# Substitutions in a minibinder against an Rpn family nuclease

The target is an Rpn family recombination-promoting nuclease/putative transposase from a Poribacteria bacterium, possibly one domain of it.

Target sequence: MANFDTASKKTAEISPKDFVDLCFGFETIDITDIELIQPEQPTVDMRQADVVITAEIGGRQVIVHFEFQTTDSSETDMPLRMAGYIIRLIETYGLEVYSNVIYLRPDAGRRDPGQFVQDIAEHEVLTRYKVFRLIEMDGQSILEAKPMGLLPFTPLMKRPIDIGAEAWLRRCVQTADSMNVENKTTYLGTLAVLGSLVYESEMILNVISEETMERSSIAEHFAAEALQQGIEQGIEQGIEQGIEQGIEQGARERALKDILEVLTLRLKPYAATIFKPTLETIADLDRLAQLHRAAILAETLDDFAQALTENGN

Starting 63-residue binder: SRERHHRRIVRIAPELLRKPNITPKQRNMVNFLYFMGSPDAFDADQLMDWAEEQLRKMSKKLQ

The site combines the target's N-terminal region with a largely helical surface running from Thr185 to Leu227. Binder helices 2 and 3 cover nonpolar target residues such as Val193 and Leu205, while helix 1 reaches Leu227.

All structures and binding outcomes here come from computation rather than experiment. Each mutant is built on, and compared with, the best design so far, called the template.

## P14R and N31L

Binder Pro14, in helix 1, rests against target Leu227, while Asn31, in helix 2, has no steady partner. Replacing both brings a large predicted gain, and the mutant becomes the template. Arg14 keeps the Leu227 contact, and Leu31 meets target Ala224. Removing proline may regularize helix 1, although neither substitution is tested alone.

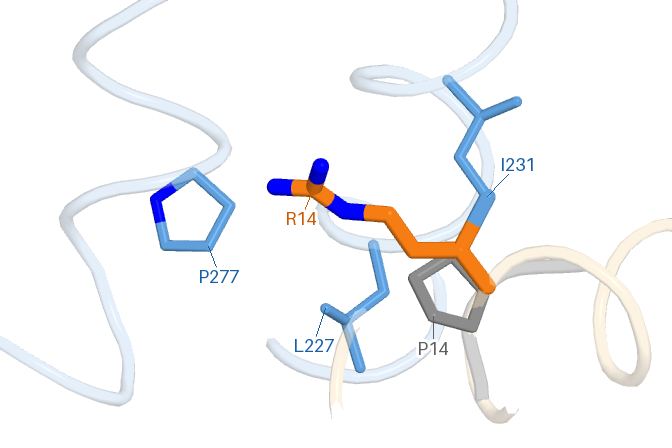
P14R, with the old binder overlaid on the new pose: old side chain gray, new one orange, and target Leu227, Ile231 and Pro277 blue. The close-ups each come from a single predicted structure, whose polar contacts are dashed; the text counts only contacts that most of the models share.

## L47Y and K61H

In binder helix 3, Leu47 touches target Val193, and Lys61 forms a salt bridge with target Glu202. The substitutions are predicted to destabilize the complex severely. No reliable binding arrangement emerges, so crowding by tyrosine and loss of the charge pair are only possible explanations.

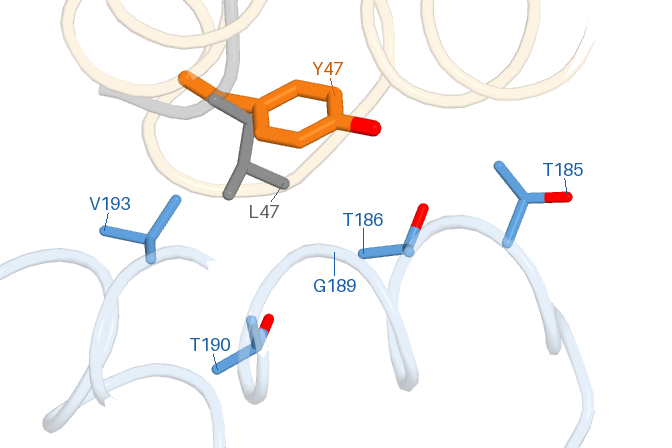
L47Y overlaid on the template's pose, near target Gly189, Thr190 and Val193.

## N28K and L31N

In binder helix 2, Asn28 hydrogen-bonds to target Ser209 and Thr212, and Leu31 touches target Ala224. This mutant outperforms the template in silico and replaces it. Lys28 keeps a bond to the Ser209 backbone, while the restored Asn31 bonds to target Glu214 and the backbone of Ser216 and Ile218. The binder shifts, moving helix 1 from target Leu227 to Ile218 and Phe222. The new polar network plausibly supports this placement.

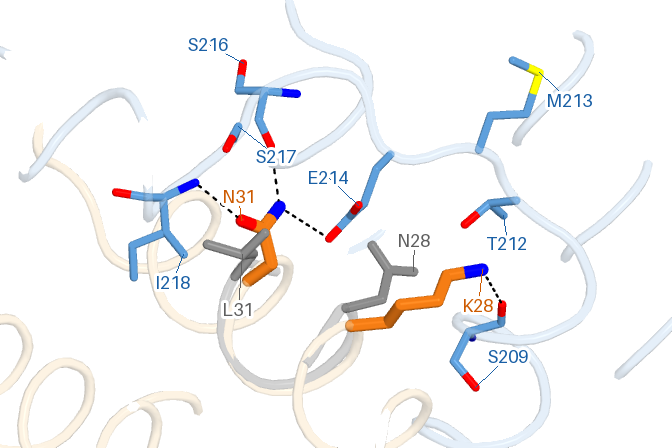
N28K and L31N beside target Ser209, Glu214, Ser216 and Ile218.

## F32Y and W50M

Binder Phe32 sits among target Thr185, Leu188, Leu205 and Ile208. Binder Trp50 covers target Ala192, Val193, Ser201 and Leu205 and hydrogen-bonds to Ser196. The predicted effect is strongly negative. Tyr32 gains bonds to the target backbone but loses Leu188, and Met50 loses both serines. The added hydroxyl apparently cannot repay the lost packing.

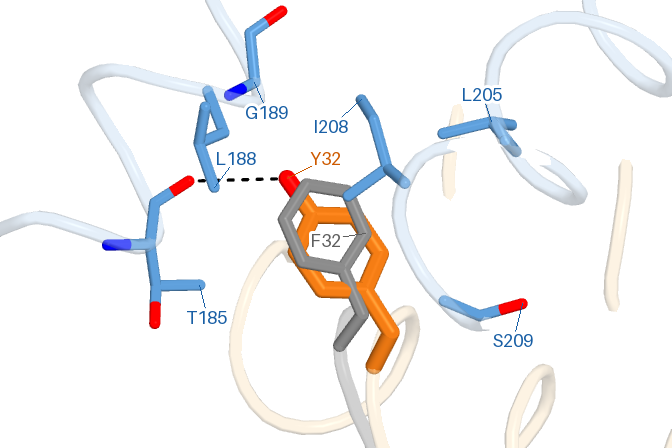
F32Y among target Thr185, Leu188, Gly189, Leu205 and Ile208.

## N31L and Q46D

Binder Asn31 bonds to the target segment from Glu214 to Ile218, and Gln46, in helix 3, to the backbone of target Asn3 and Ala7. The pair is predicted to be tolerated without benefit, so the template stays. Leu31 moves to target Glu220 and Ala224, helix 1 returns to Leu227, and Asp46 keeps the Ala7 bond. Position 31 thus seems to influence how the binder sits.

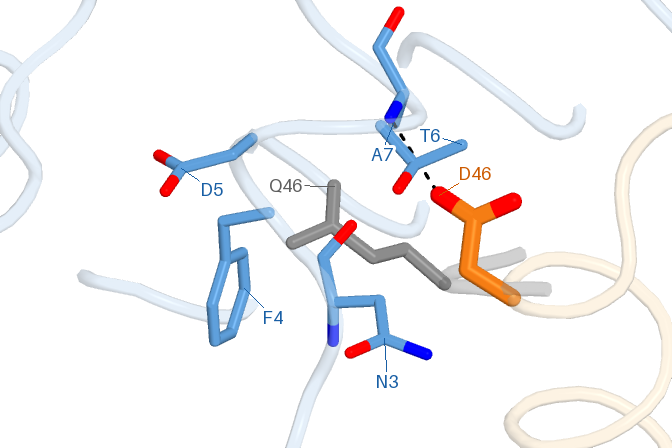
Q46D beside target Asn3, Thr6 and Ala7.

## A13P and K61R

Binder Ala13 grazes target Ile218, and Lys61 pairs with target Glu202. A large predicted loss follows, and the binder cannot be placed with confidence. Arginine preserves the charge, so the likelier cause is proline interrupting the backbone hydrogen bonds of helix 1.

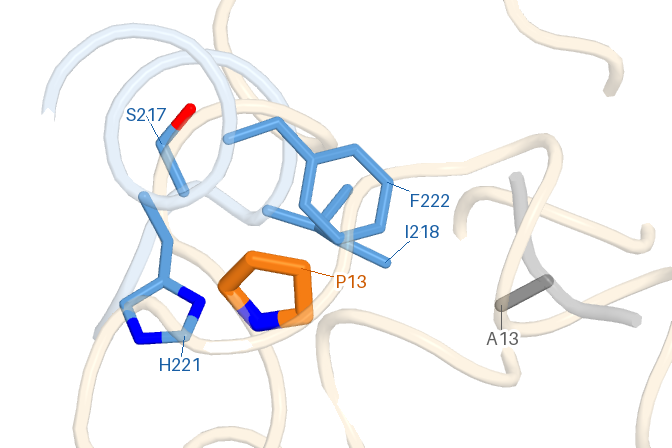
A13P overlaid on the template's pose, near target Ile218, His221 and Phe222.

## V10H and Q46D

Binder Val10 lies against target Phe222, while Gln46 bonds to the target's N-terminal backbone. The combination is predicted to be advantageous and is carried forward. His10 retains Phe222 and adds a hydrogen bond to target Glu225. Asp46 bonds to the backbone of target Asn3, Thr6 and Ala7, at the start of a helix, where exposed amide groups generally welcome a carboxylate. Since Q46D also appears in a neutral mutant, His10 may matter more, but the accompanying substitutions differ.

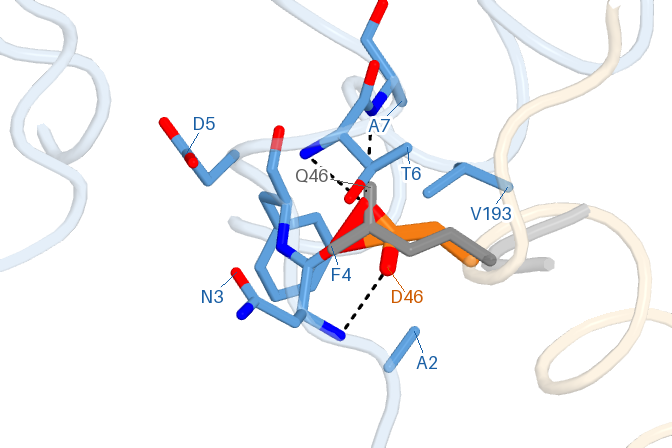
Q46D with target residues Ala2 through Ala7.

## A44M and L47Y

Binder Ala44, in a loop, has no lasting contact, whereas Leu47 fits against target Thr186, Gly189 and Val193. The mutant underperforms in silico. Met44 only brushes Thr186, and Tyr47 hydrogen-bonds to target Thr190 but leaves Val193. This patch may suit a compact aliphatic side chain better than a long, polar-tipped ring.

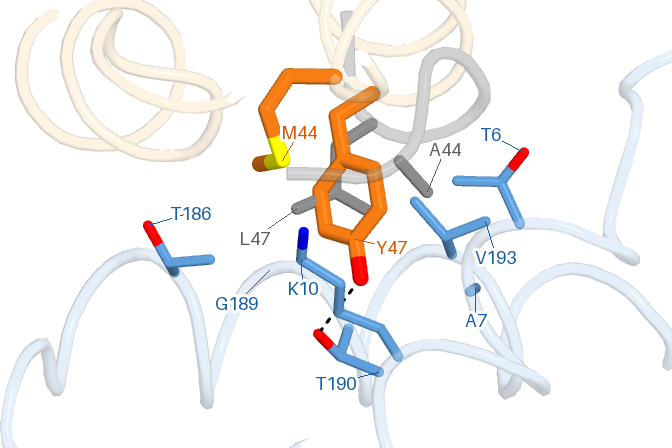
L47Y and A44M near target Thr186, Gly189, Thr190 and Val193.

## F42P and D46E

Binder loop residue Phe42 bonds through its backbone to target Lys10, and Asp46 caps the target's N-terminal helix. The predicted effect is neutral, and neither substitution is kept. Pro42 makes only glancing contacts, while Glu46 still bonds to the backbone of target Thr6 and Ala7. The ring at 42 appears dispensable, and either acid seems to serve at 46.

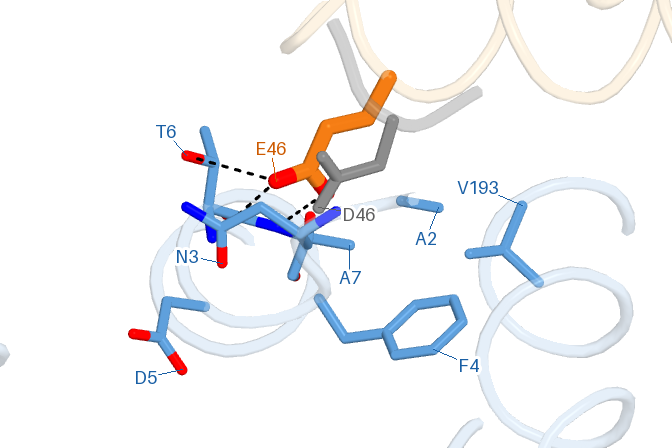
D46E beside target Asn3, Phe4, Thr6 and Ala7.

## K25Y and F35N

In binder helix 2, Lys25 forms a salt bridge with target Glu210, and Phe35 lies across target Ser216, Ser217 and Ile218. These substitutions are predicted to be highly damaging. Tyr25 touches Glu210 without pairing charges, and Asn35 trades broad packing for a hydrogen bond to Ser216. Either loss could be responsible.

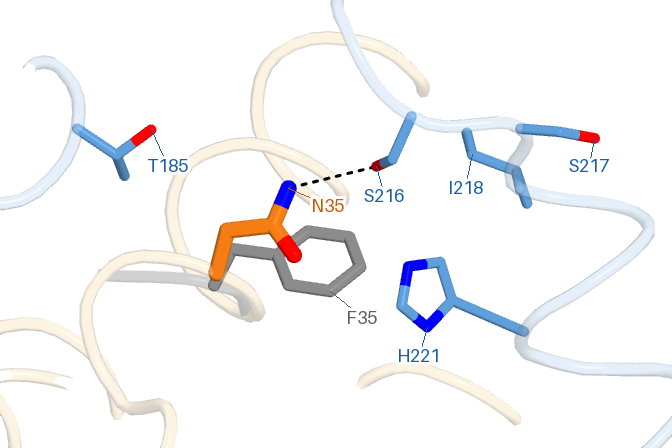
F35N near target Ser216, Ser217 and Ile218.

## F42I and L47I

Binder Phe42 makes its backbone bond to target Lys10, and Leu47 fills the patch around target Gly189. Isoleucine at both positions gives a predicted loss. Ile42 leans on Lys10, but Ile47 scarcely reaches the target. Because position 42 accepts even proline, the altered branching at 47 is the likelier cause.

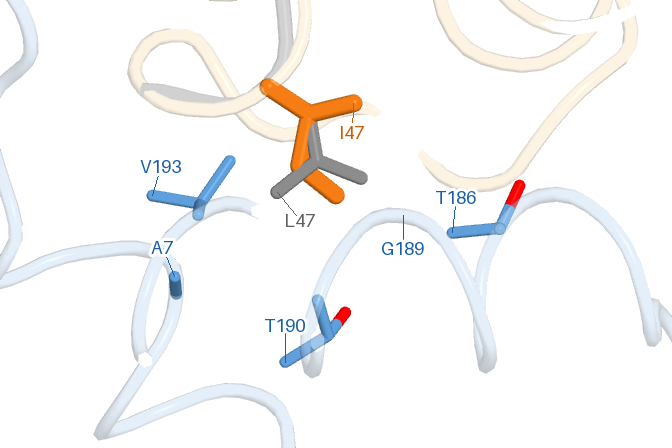
L47I facing target Thr186, Thr190 and Val193.

## R14Q and D46E

Binder Arg14 touches target Phe222 and pairs with Glu225, while Asp46 holds the target's N-terminal backbone. Predicted stability is essentially unchanged, and the template is retained. Glu46 maintains backbone bonding, Gln14 makes little contact, and binder His10 loses its bond to Glu225. The arginine's salt bridge therefore looks optional.

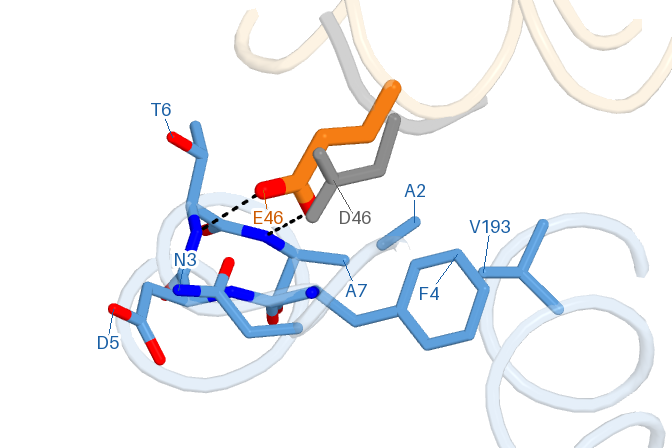
D46E with target Phe4, Asp5, Thr6 and Ala7.

## A13I and M29F

Binder Ala13 lies just within reach of target Ile218, and Met29 rests on target Leu205 and Asn206. Enlarging both is predicted to destabilize the complex greatly. Crowding is plausible, but there is no dependable pose to show the cause.

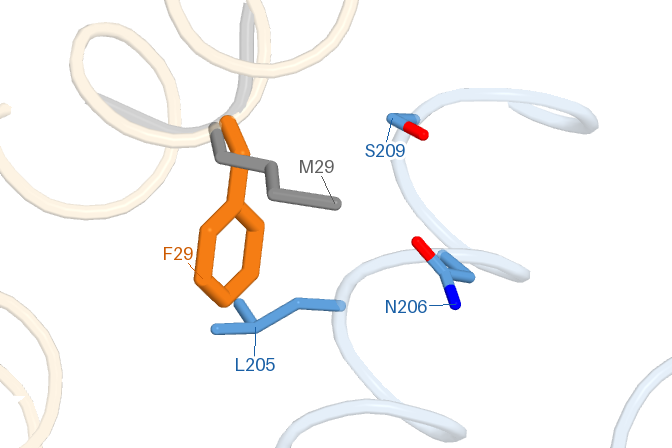
M29F overlaid on the template's pose, beside target Leu205, Asn206 and Ser209.

## R14L and M36N

Binder Arg14 engages target Phe222 and Glu225, and Met36, in helix 2, covers target Gly189. In silico, the mutant underperforms by a wide margin. Leu14 has no steady partner, and Asn36 leaves Gly189 to bond with the backbone of target Thr185. Since glutamine is tolerated at 14, suspicion falls on the loss of methionine, whose flexible chain can fill the space above a glycine.

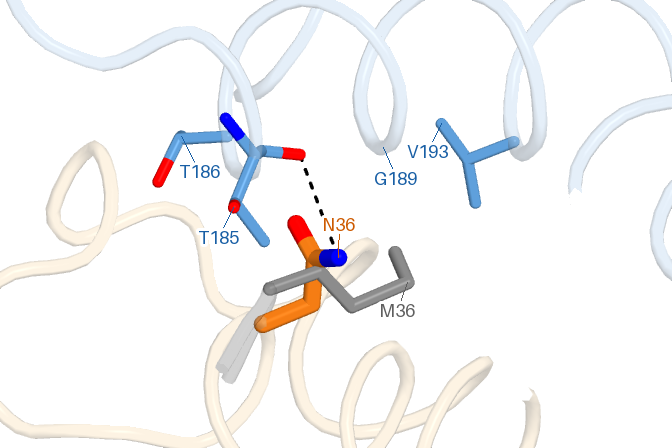
M36N near target Thr185 and Gly189.

## F32L and K61N

Binder Phe32 occupies the hydrophobic patch around target Leu188 and Ile208, and Lys61 complements target Glu202. The predicted loss is large. Leu32 contacts target Ser209 instead, Asn61 disengages, and binder Trp50 loses target Ser196. Leucine is probably too small here, though the missing salt bridge may contribute.

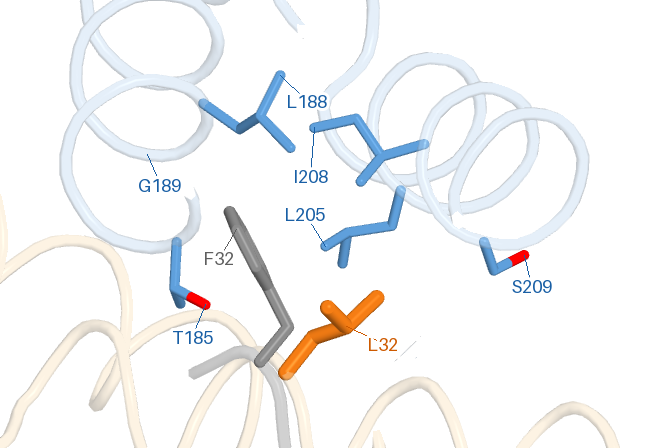
F32L among target Leu188, Leu205, Ile208 and Ser209.

## K28A and F42R

Binder Lys28 bonds to the backbone of target Ser209, and Phe42 to target Lys10. Together the substitutions have a sharply negative predicted effect. Ala28 touches target Met213, Arg42 hardly meets Lys10, and the binder shifts, pulling His10 and Arg14 off target Phe222. The lost Ser209 bond or repulsion between Arg42 and Lys10 could explain this.

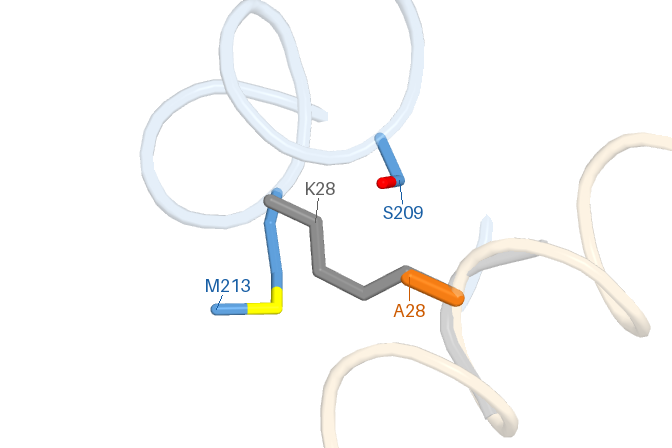
K28A near target Ser209 and Met213, with the old binder overlaid on the new pose.

## K28S and F32M

Binder Lys28 holds target Ser209, and Phe32, a helical turn away, spans target Thr185, Leu188, Leu205 and Ile208. Changing both is predicted to be severely damaging. Ser28 loses the hydrogen bond, Met32 retains only Leu205 and Ile208, and helix 1 slides toward target Leu227. Helix 2 seems less firmly anchored.

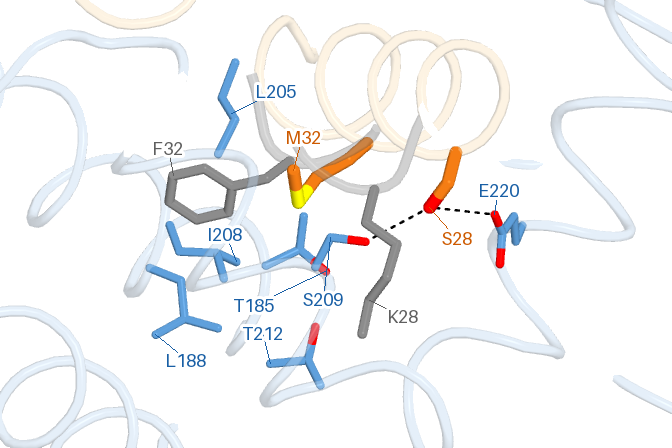
F32M and K28S near target Leu188, Leu205, Ile208 and Ser209.

## The design with V10H, P14R, N28K and Q46D

The best design of the series carries these four substitutions and far outperforms the starting binder in silico, with a confidently modelled interface.

Final sequence: SRERHHRRIHRIARELLRKPNITPKQRKMVNFLYFMGSPDAFDADDLMDWAEEQLRKMSKKLQ

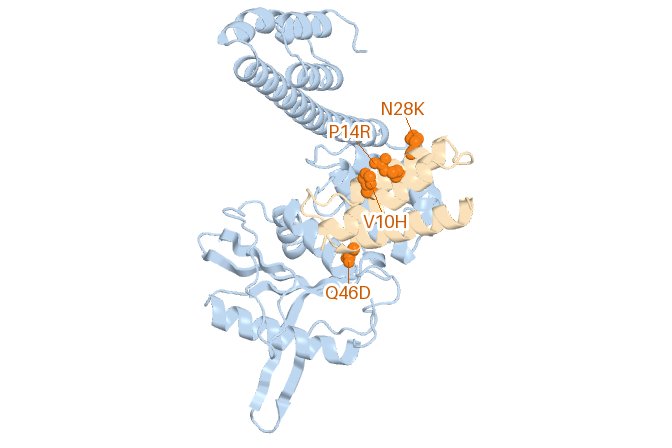
The final complex, with the target pale blue, the binder pale orange and side chains differing from the start as orange spheres.

## What this target wants from a binder

The predictions favor a closely fitted hydrophobic center: binder Phe32 and Trp50 around target Leu205, with Met36 and Leu47 over target Gly189, and Met29 and Phe35 extending the packing. Around it, they favor Lys28 and Asn31 for hydrogen bonds to the target backbone, and His10 against target Phe222 and Glu225. Either acid at binder position 46 suits the target's N-terminal helix, while binder Lys25 and Lys61 complement target Glu210 and Glu202. Binder positions 14 and 42 allow some variation.

The predictions disfavor proline in helix 1, smaller or more polar replacements for the central hydrophobic residues, a changed shape at 47, and added bulk at 13 and 29 together. Because the substitutions come in pairs, these assignments to individual positions remain inferences.